# Mutating a nanobody against a tetratricopeptide repeat protein

The target was a tetratricopeptide repeat protein from Pseudomonadota.

Target sequence: MDLLDFEAQGLYFEQQEVAGVKELLAQASESYADGAAELPLLQAYFKAPESLNVLVALNRFYYYQHRLDEALEATMKALAVIRPMLDFPDDWRLLSLTHIETTPSGLLTQVRLYLFTLKAIGFLYMRLNQLELSQEIFEKLVALDEKNRIGAQALLDLVLHCQAEIEQDVAKRGMA

Starting nanobody, numbered sequentially along the chain: EVQLVESGGGLVQAGGSLRLSCVASGIGANTDYAAWYRQPPGNERDWVATILEERIFYADSVKGRFTVSRDNAKNTLYLQMNSLEPEDTATYYCWDIDSDIWGQGTLVTVSS

Computed backbone of the complex, before any changes:
């Protein structure tokens, strides 16, 4: 399973694809295991740099190749594509319950796409050992998602456990 | 689709040992990003241990007694539990962090 599996989360959207992109994505899926998928994925990206399908495929490829910085970049681009569909601030740190509560009911799927994409960014920061950034994102998501529908609470708890153990190790070494 | 199956639970006397297994199967299954949790009877789920690739983190209550290991060839995560106490009685769950999938759990009962 990949970090941006929108269909597994019940999140569907239609986006008209630029000519040739669908074929390039199919070609990439056939080459994924041997690492040859990067060329057709980049060709698709150059044709359609704001295609969520392309950005999701790039995220998946880079993630399974353990190229986490590239996966993060693709995920951040996906967030930037989703944001203009909504009346959300450029900086996710400024996002509040008011922004969500005032969103028209016809755009609630886009809200969930945005929040799920932000969760994926937080997870990638955790994998990149940027635990403070990861914590900040998961705290924001928990505050915005009272019923834990996005599922950020467990990730926040995990990051806090990891940070507490690191701080304990530093304290023990300072006492030795 | 990822599926997780825990096993190895049972009844053990205080001071005893038990090894739990979590077998991951399905497309994309791995043991690189996982956690062990436990739910004591009538209580909330408690964190036990987390695996982030080569880094392993333990809850204070189990440090020195519990050890996580894995067999990547079998996609299996292990929890070796030593010096068991009655307070360790719980249903133990594994969680695949990547897929957000939980296993069904395996019951461990530690008798005094």
């Amino acid at each position: 399973m990949d970090l941006l599996d929108f269909e597994a989360q019940g999140l569907y959207f239609e986006q008209q694809e630029v000519a040739g992109v669908k074929e390039l994505l199919a070609q990439a899926s056939e080459s994924y295991a041997d690492g040859a998928a990067e060329l057709p994925l980049l060709q698709a990206y150059f044709k359609a740099p704001e295609s969520l399908n392309v950005l999701v495929a790039l995220n998946r490829f880079y993630y399974y190749q353990h190229r986490l910085d590239e996966a993060l970049e693709a995920t951040m681009k996906a967030l930037a594509v989703i944001r203009p569909m909504l009346d959300f601030p450029d900086d996710w740190r400024l996002l509040s319950l008011t922004h969500i509560e005032t969103t028209p009911s016809g755009l609630l799927t886009q809200v969930r796409l945005y929040l799920f994409t932000l969760k994926a960014i937080g997870f990638l920061y955790m994998r990149l050992n940027q635990l403070e950034l990861s914590q900040e994102i998961f705290e924001k998501l928990v505050a915005l998602d009272e019923k834990n529908r996005i599922g950020a609470q467990a990730l926040l708890d995990l990051v806090l456990h990891c940070q507490a153990e690191i701080e304990q190790d530093v304290a023990k070494r300072g006492m030795a | 689709e990822v599926q997780l199956v825990e096993s190895g639970g049972g009844l053990v006397q205080a001071g005893g040992s038990l090894r739990l297994s979590c077998v991951a199967s399905g497309i994309g299954a791995n043991t690189d990003y996982a956690a062990w949790y436990r739910q004591p009877p009538g209580n909330e789920r408690d964190w036990v241990a987390t695996i982030l690739e080569e880094r392993i983190f333990y809850a204070d209550s189990v440090k020195g007694r519990f050890t996580v290991s894995r067999d990547n060839a079998k996609n299996t995560l292990y929890l070796q539990m030593n010096s068991l106490e009655p307070e360790d009685t719980a249903t133990y769950y594994c969680w695949d962090i990547d897929s957000d999938i939980w296993g069904q759990g395996t019951l461990v009962t530690v008798s005094s």

Nothing here was measured in an experiment: all structures and binding effects are computational predictions.

1. F57R, in the nanobody's CDR2, scored below the starting design, which remained the template. F57 had rested against C162 and E165 on a target helix, whereas the arginine variant could not be placed on the target with confidence. A flexible, charged side chain was probably a poor substitute for a flat ring there, even with a glutamate nearby.

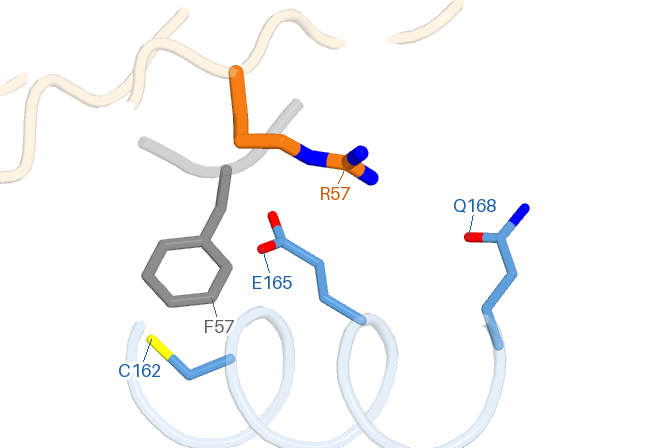
F57R near target C162, E165 and Q168, with the old side chain in gray, the new one in orange and target residues in blue. In every panel, a dashed line is a polar contact in that particular model; only those that persist from model to model count as bonds in the text.

2. L52K, also in CDR2, was expected to reduce affinity and was dropped. The leucine had only grazed target L158 and C162, and the lysine variant gave no reliable model of the complex. Bringing a charge close to these nonpolar residues may have been costly.

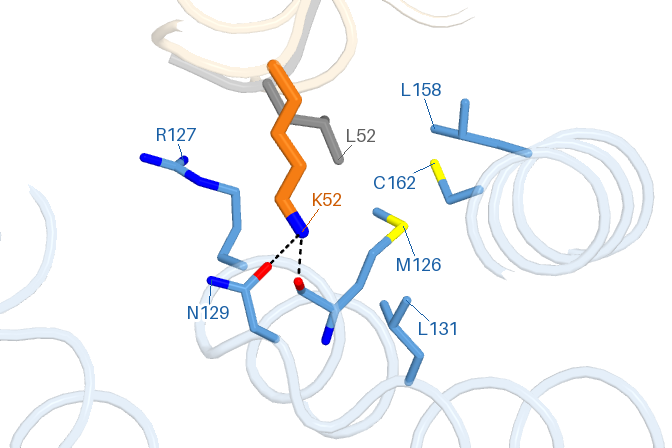
L52K among target M126, L131, L158 and C162.

3. F57Y scored above the template and replaced it. Tyrosine kept the ring's contacts with target C162 and E165 and also reached I166. Elsewhere, nanobody R55 gained hydrogen bonds to the backbone of target M126 and R127 and packed against N129, while nanobody D98 stopped packing against target Y63. The benefit plausibly came from extending the aromatic side chain along the helix, with help from the new R55 contacts.

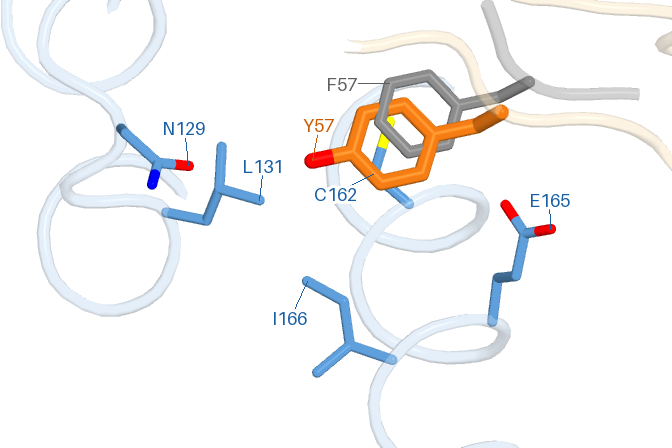
F57Y beside target C162, E165 and I166.

4. T50D, in CDR2, fell below the new F57Y template and was not kept. The threonine had sat against target L158 and C162, and with aspartate the nanobody's position became uncertain. A carboxylate is costly to remove from water, and this patch probably offered little in return.

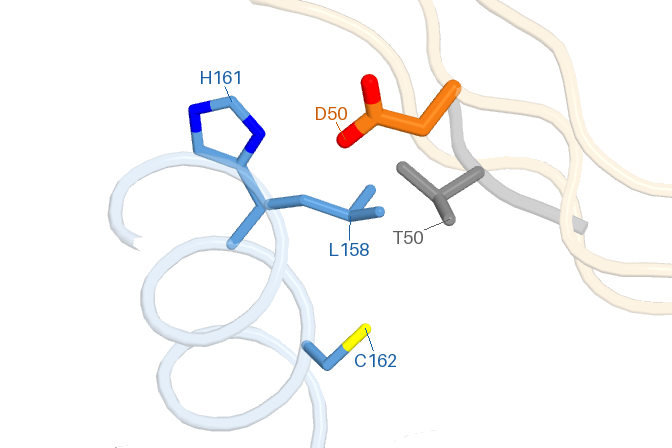
T50D facing target L158, H161 and C162.

5. R55K was predicted to reduce affinity, so the CDR2 arginine stayed. It had hydrogen-bonded to the backbone of target M126 and R127 and to the target loop residue N129. No dependable arrangement emerged for lysine. It kept the positive charge, but its amine probably could not reproduce the spread of hydrogen bonds offered by arginine's broad guanidinium group.

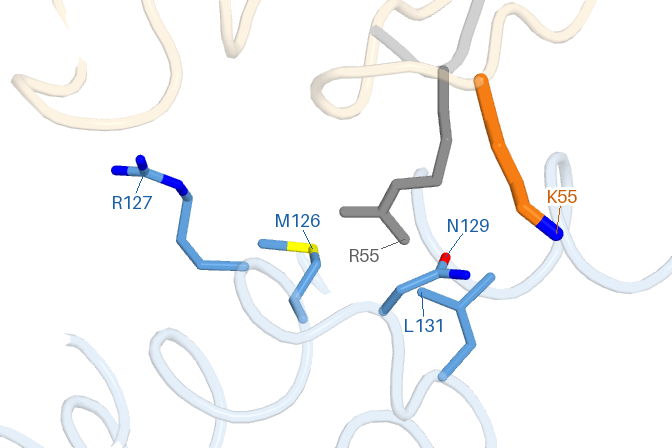
R55K near target M126, R127 and N129.

6. L52I scored below the template and was set aside. In this template L52 lay against target M126, but the isoleucine variant was modelled too uncertainly to compare contacts. Isoleucine is similarly hydrophobic but branches closer to the backbone. Together with L52K, this suggested that leucine's shape mattered as well as its nonpolar character.

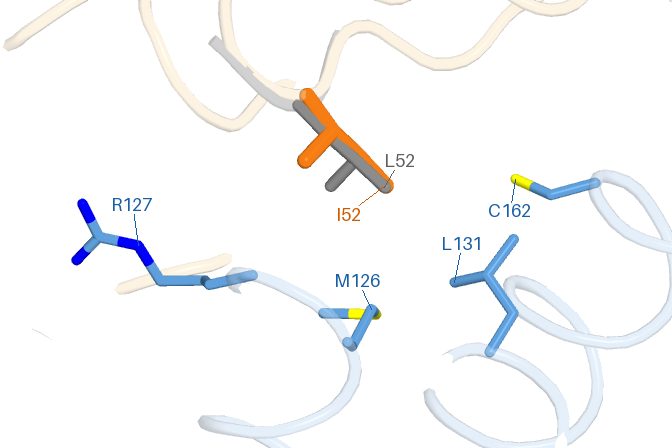
L52I among target M126, R127, L131 and C162.

7. T50V was expected to reduce affinity sharply, and the template stood. Threonine had contacted target L158 and C162, while the valine variant lacked a convincing placement. Valine has nearly the same shape, with a methyl in place of the hydroxyl, so those packing contacts did not explain the drop. With aspartate also disfavored, the small, neutral, polar side chain may have had a role in shaping the nanobody itself.

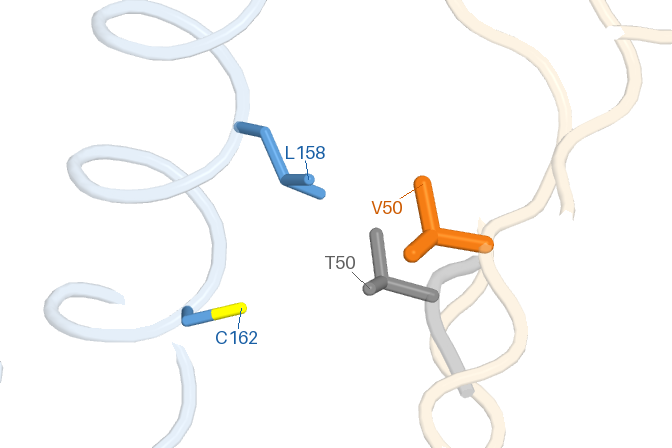
T50V next to target L158 and C162.

8. Y33F, in CDR1, was expected to enhance affinity and joined F57Y in the template. Removing the hydroxyl cost a hydrogen bond to target R127, but the ring stayed against that residue and now also met M126. Nanobody D98 gained a salt bridge with target R127. Meanwhile, nanobody L52 lost its contact with target M126, and nanobody R55 lost its hydrogen bonds to the target backbone. Broader ring packing and the new charge pair apparently outweighed these losses.

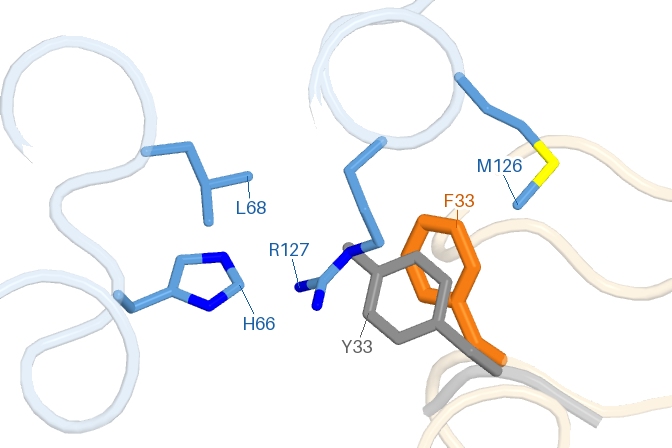
Y33F near target H66, M126 and R127.

9. S99A, in CDR3, scored level with the template and was not adopted. Serine and alanine both just brushed M1 at the target's N terminus, suggesting that the serine hydroxyl contributed little.

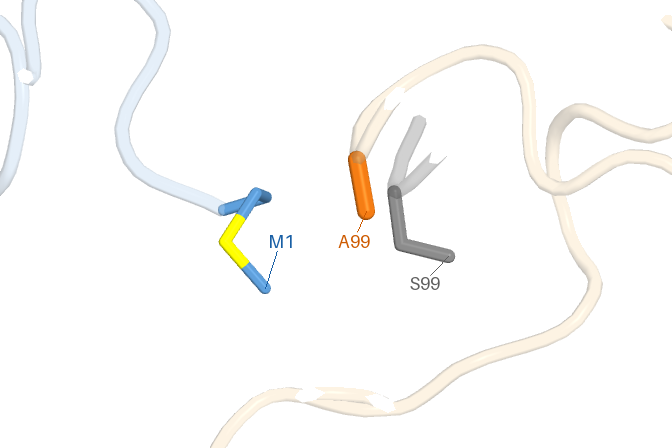
S99A beside target M1.

10. Y57R scored far below the template, so tyrosine was retained. Its ring had covered target C162, E165 and I166, and arginine again yielded no trustworthy complex. Read alongside F57R and F57Y, this suggested that the helix surface favored aromatic packing over a possible charge pair with target E165.

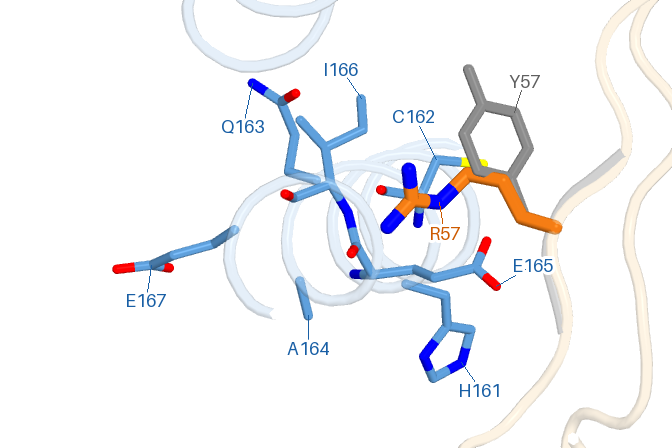
Y57R laid onto the earlier design's pose, near target C162, E165 and I166.

11. F33K was predicted to reduce affinity greatly and was discarded. Phenylalanine had leaned on target M126 and R127, whereas the lysine variant had no well-defined position on the target. The likely cost was losing the ring while bringing a positive charge toward the target's arginine.

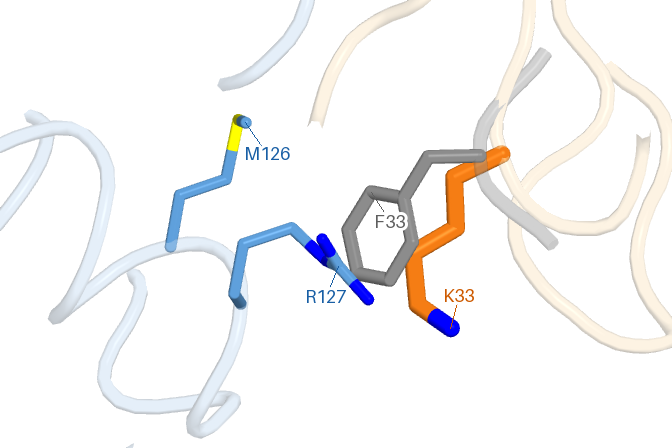
F33K next to target M126 and R127.

12. E53N, in CDR2, scored far above the template and was carried forward. Glutamate had formed a salt bridge with target R127. Asparagine instead packed against R127 and hydrogen-bonded to target N129 and to the backbone of M126 and R127. Unlike a carboxylate, an amide can donate hydrogen bonds, which probably suited the backbone carbonyls where this target helix gave way to a loop. Other contacts shifted too and may have contributed: nanobody F33 reached target L158, nanobody L52 returned to target M126, and nanobody R55 formed a salt bridge with target D169. Nanobody T50 and W95 lost their contacts with target C162 and L158, respectively.

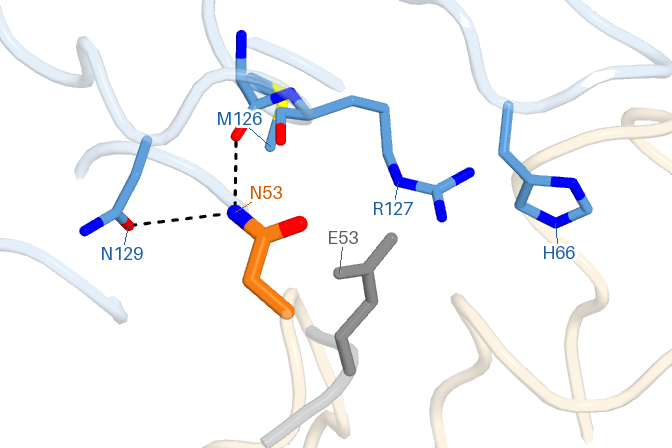
E53N among target M126, R127 and N129.

13. S99E left predicted affinity about the same, and the template remained Y33F+E53N+F57Y. Glutamate made fuller contact with target M1 than serine had, while a hydrogen bond between nanobody framework residue D60 and target Q168 disappeared. These changes may have cancelled out, or both may have mattered little.

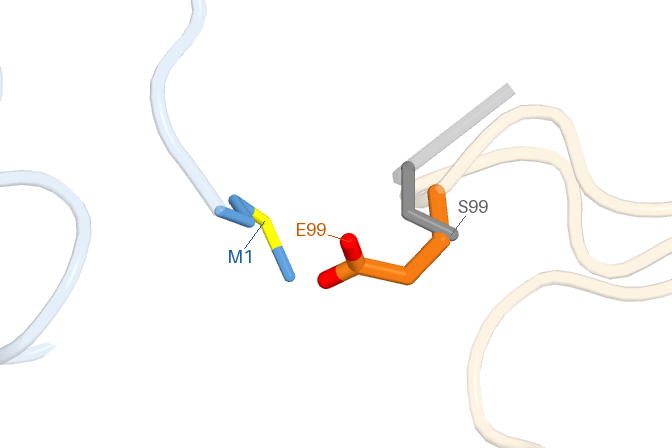
S99E near target M1.

14. S99Q scored on a par with the template, which was kept. Despite its greater length, glutamine only skimmed target M1, much as serine had. Its amide apparently found no useful partner at this edge of the interface.

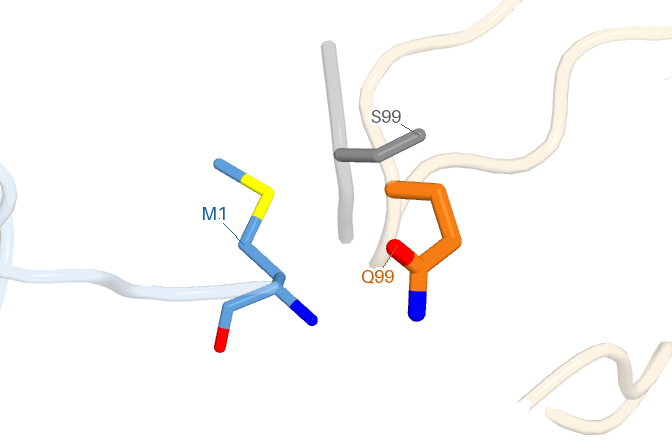
S99Q alongside target M1.

15. S99N was expected to leave affinity essentially unchanged, so serine stayed. Contact with target M1 was marginal before and after. Nanobody N53 lost its hydrogen bond to the backbone of target M126, hinting that this particular bond was not essential to the benefit of E53N.

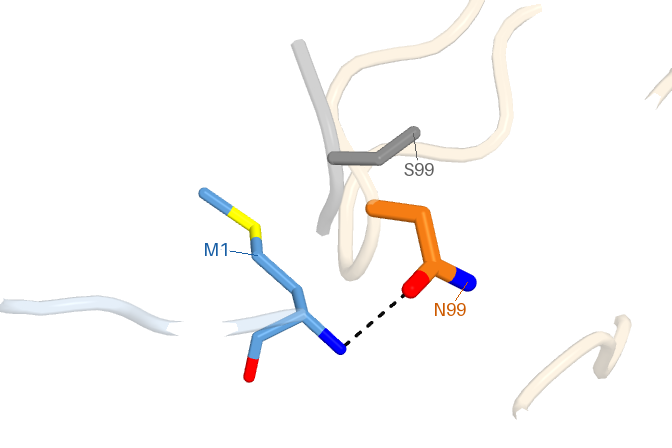
S99N next to target M1.

The best design overall was variant 12, which carried Y33F+E53N+F57Y. It scored far above the starting nanobody, and its interface was predicted with confidence.

Final sequence: EVQLVESGGGLVQAGGSLRLSCVASGIGANTDFAAWYRQPPGNERDWVATILNERIYYADSVKGRFTVSRDNAKNTLYLQMNSLEPEDTATYYCWDIDSDIWGQGTLVTVSS

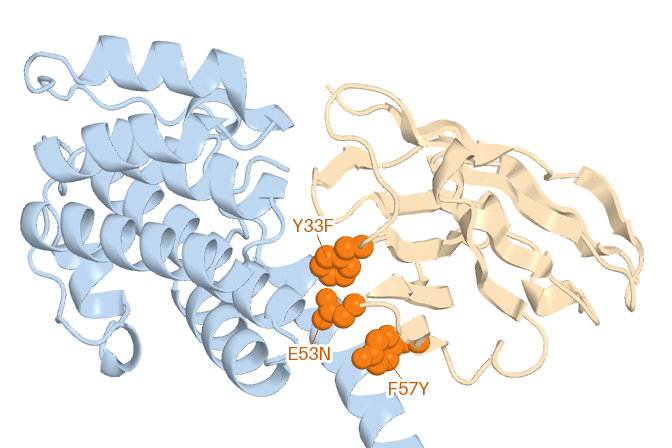
The final complex, with the target in pale blue, the nanobody in pale orange and the side chains changed by Y33F+E53N+F57Y as orange spheres.

For this target, the predictions favored aromatic rings against the helices and a neutral hydrogen-bonding group at the neighboring loop. Nanobody position 33 did best with phenylalanine, lying against target F123, M126, R127 and L158. Position 57 did best with tyrosine, along target C162, E165 and I166. The largest predicted gain came from asparagine at position 53, which traded a salt bridge for hydrogen bonds to target N129 and the nearby backbone.

Around these, the predictions favored keeping nanobody T50 against target L158, nanobody L52 against target M126, and nanobody R55, which ended up paired with target D169. The final model also placed the nanobody's hydrophobic W47, W95 and I97 against the target helices. Nanobody D98 formed a salt bridge with target R127, and nanobody K63 did so with target E165 and D169. These five positions were never mutated, so their preferences remained untested. Nanobody position 99 tolerated every replacement tried and gained from none.

The predictions argued against replacing the rings at nanobody positions 33 and 57 with positive side chains, and against introducing charge through T50D or L52K. They also disfavored the seemingly conservative T50V, L52I and R55K, suggesting that these positions needed a particular shape or hydrogen-bonding group, beyond a rough match in size or charge.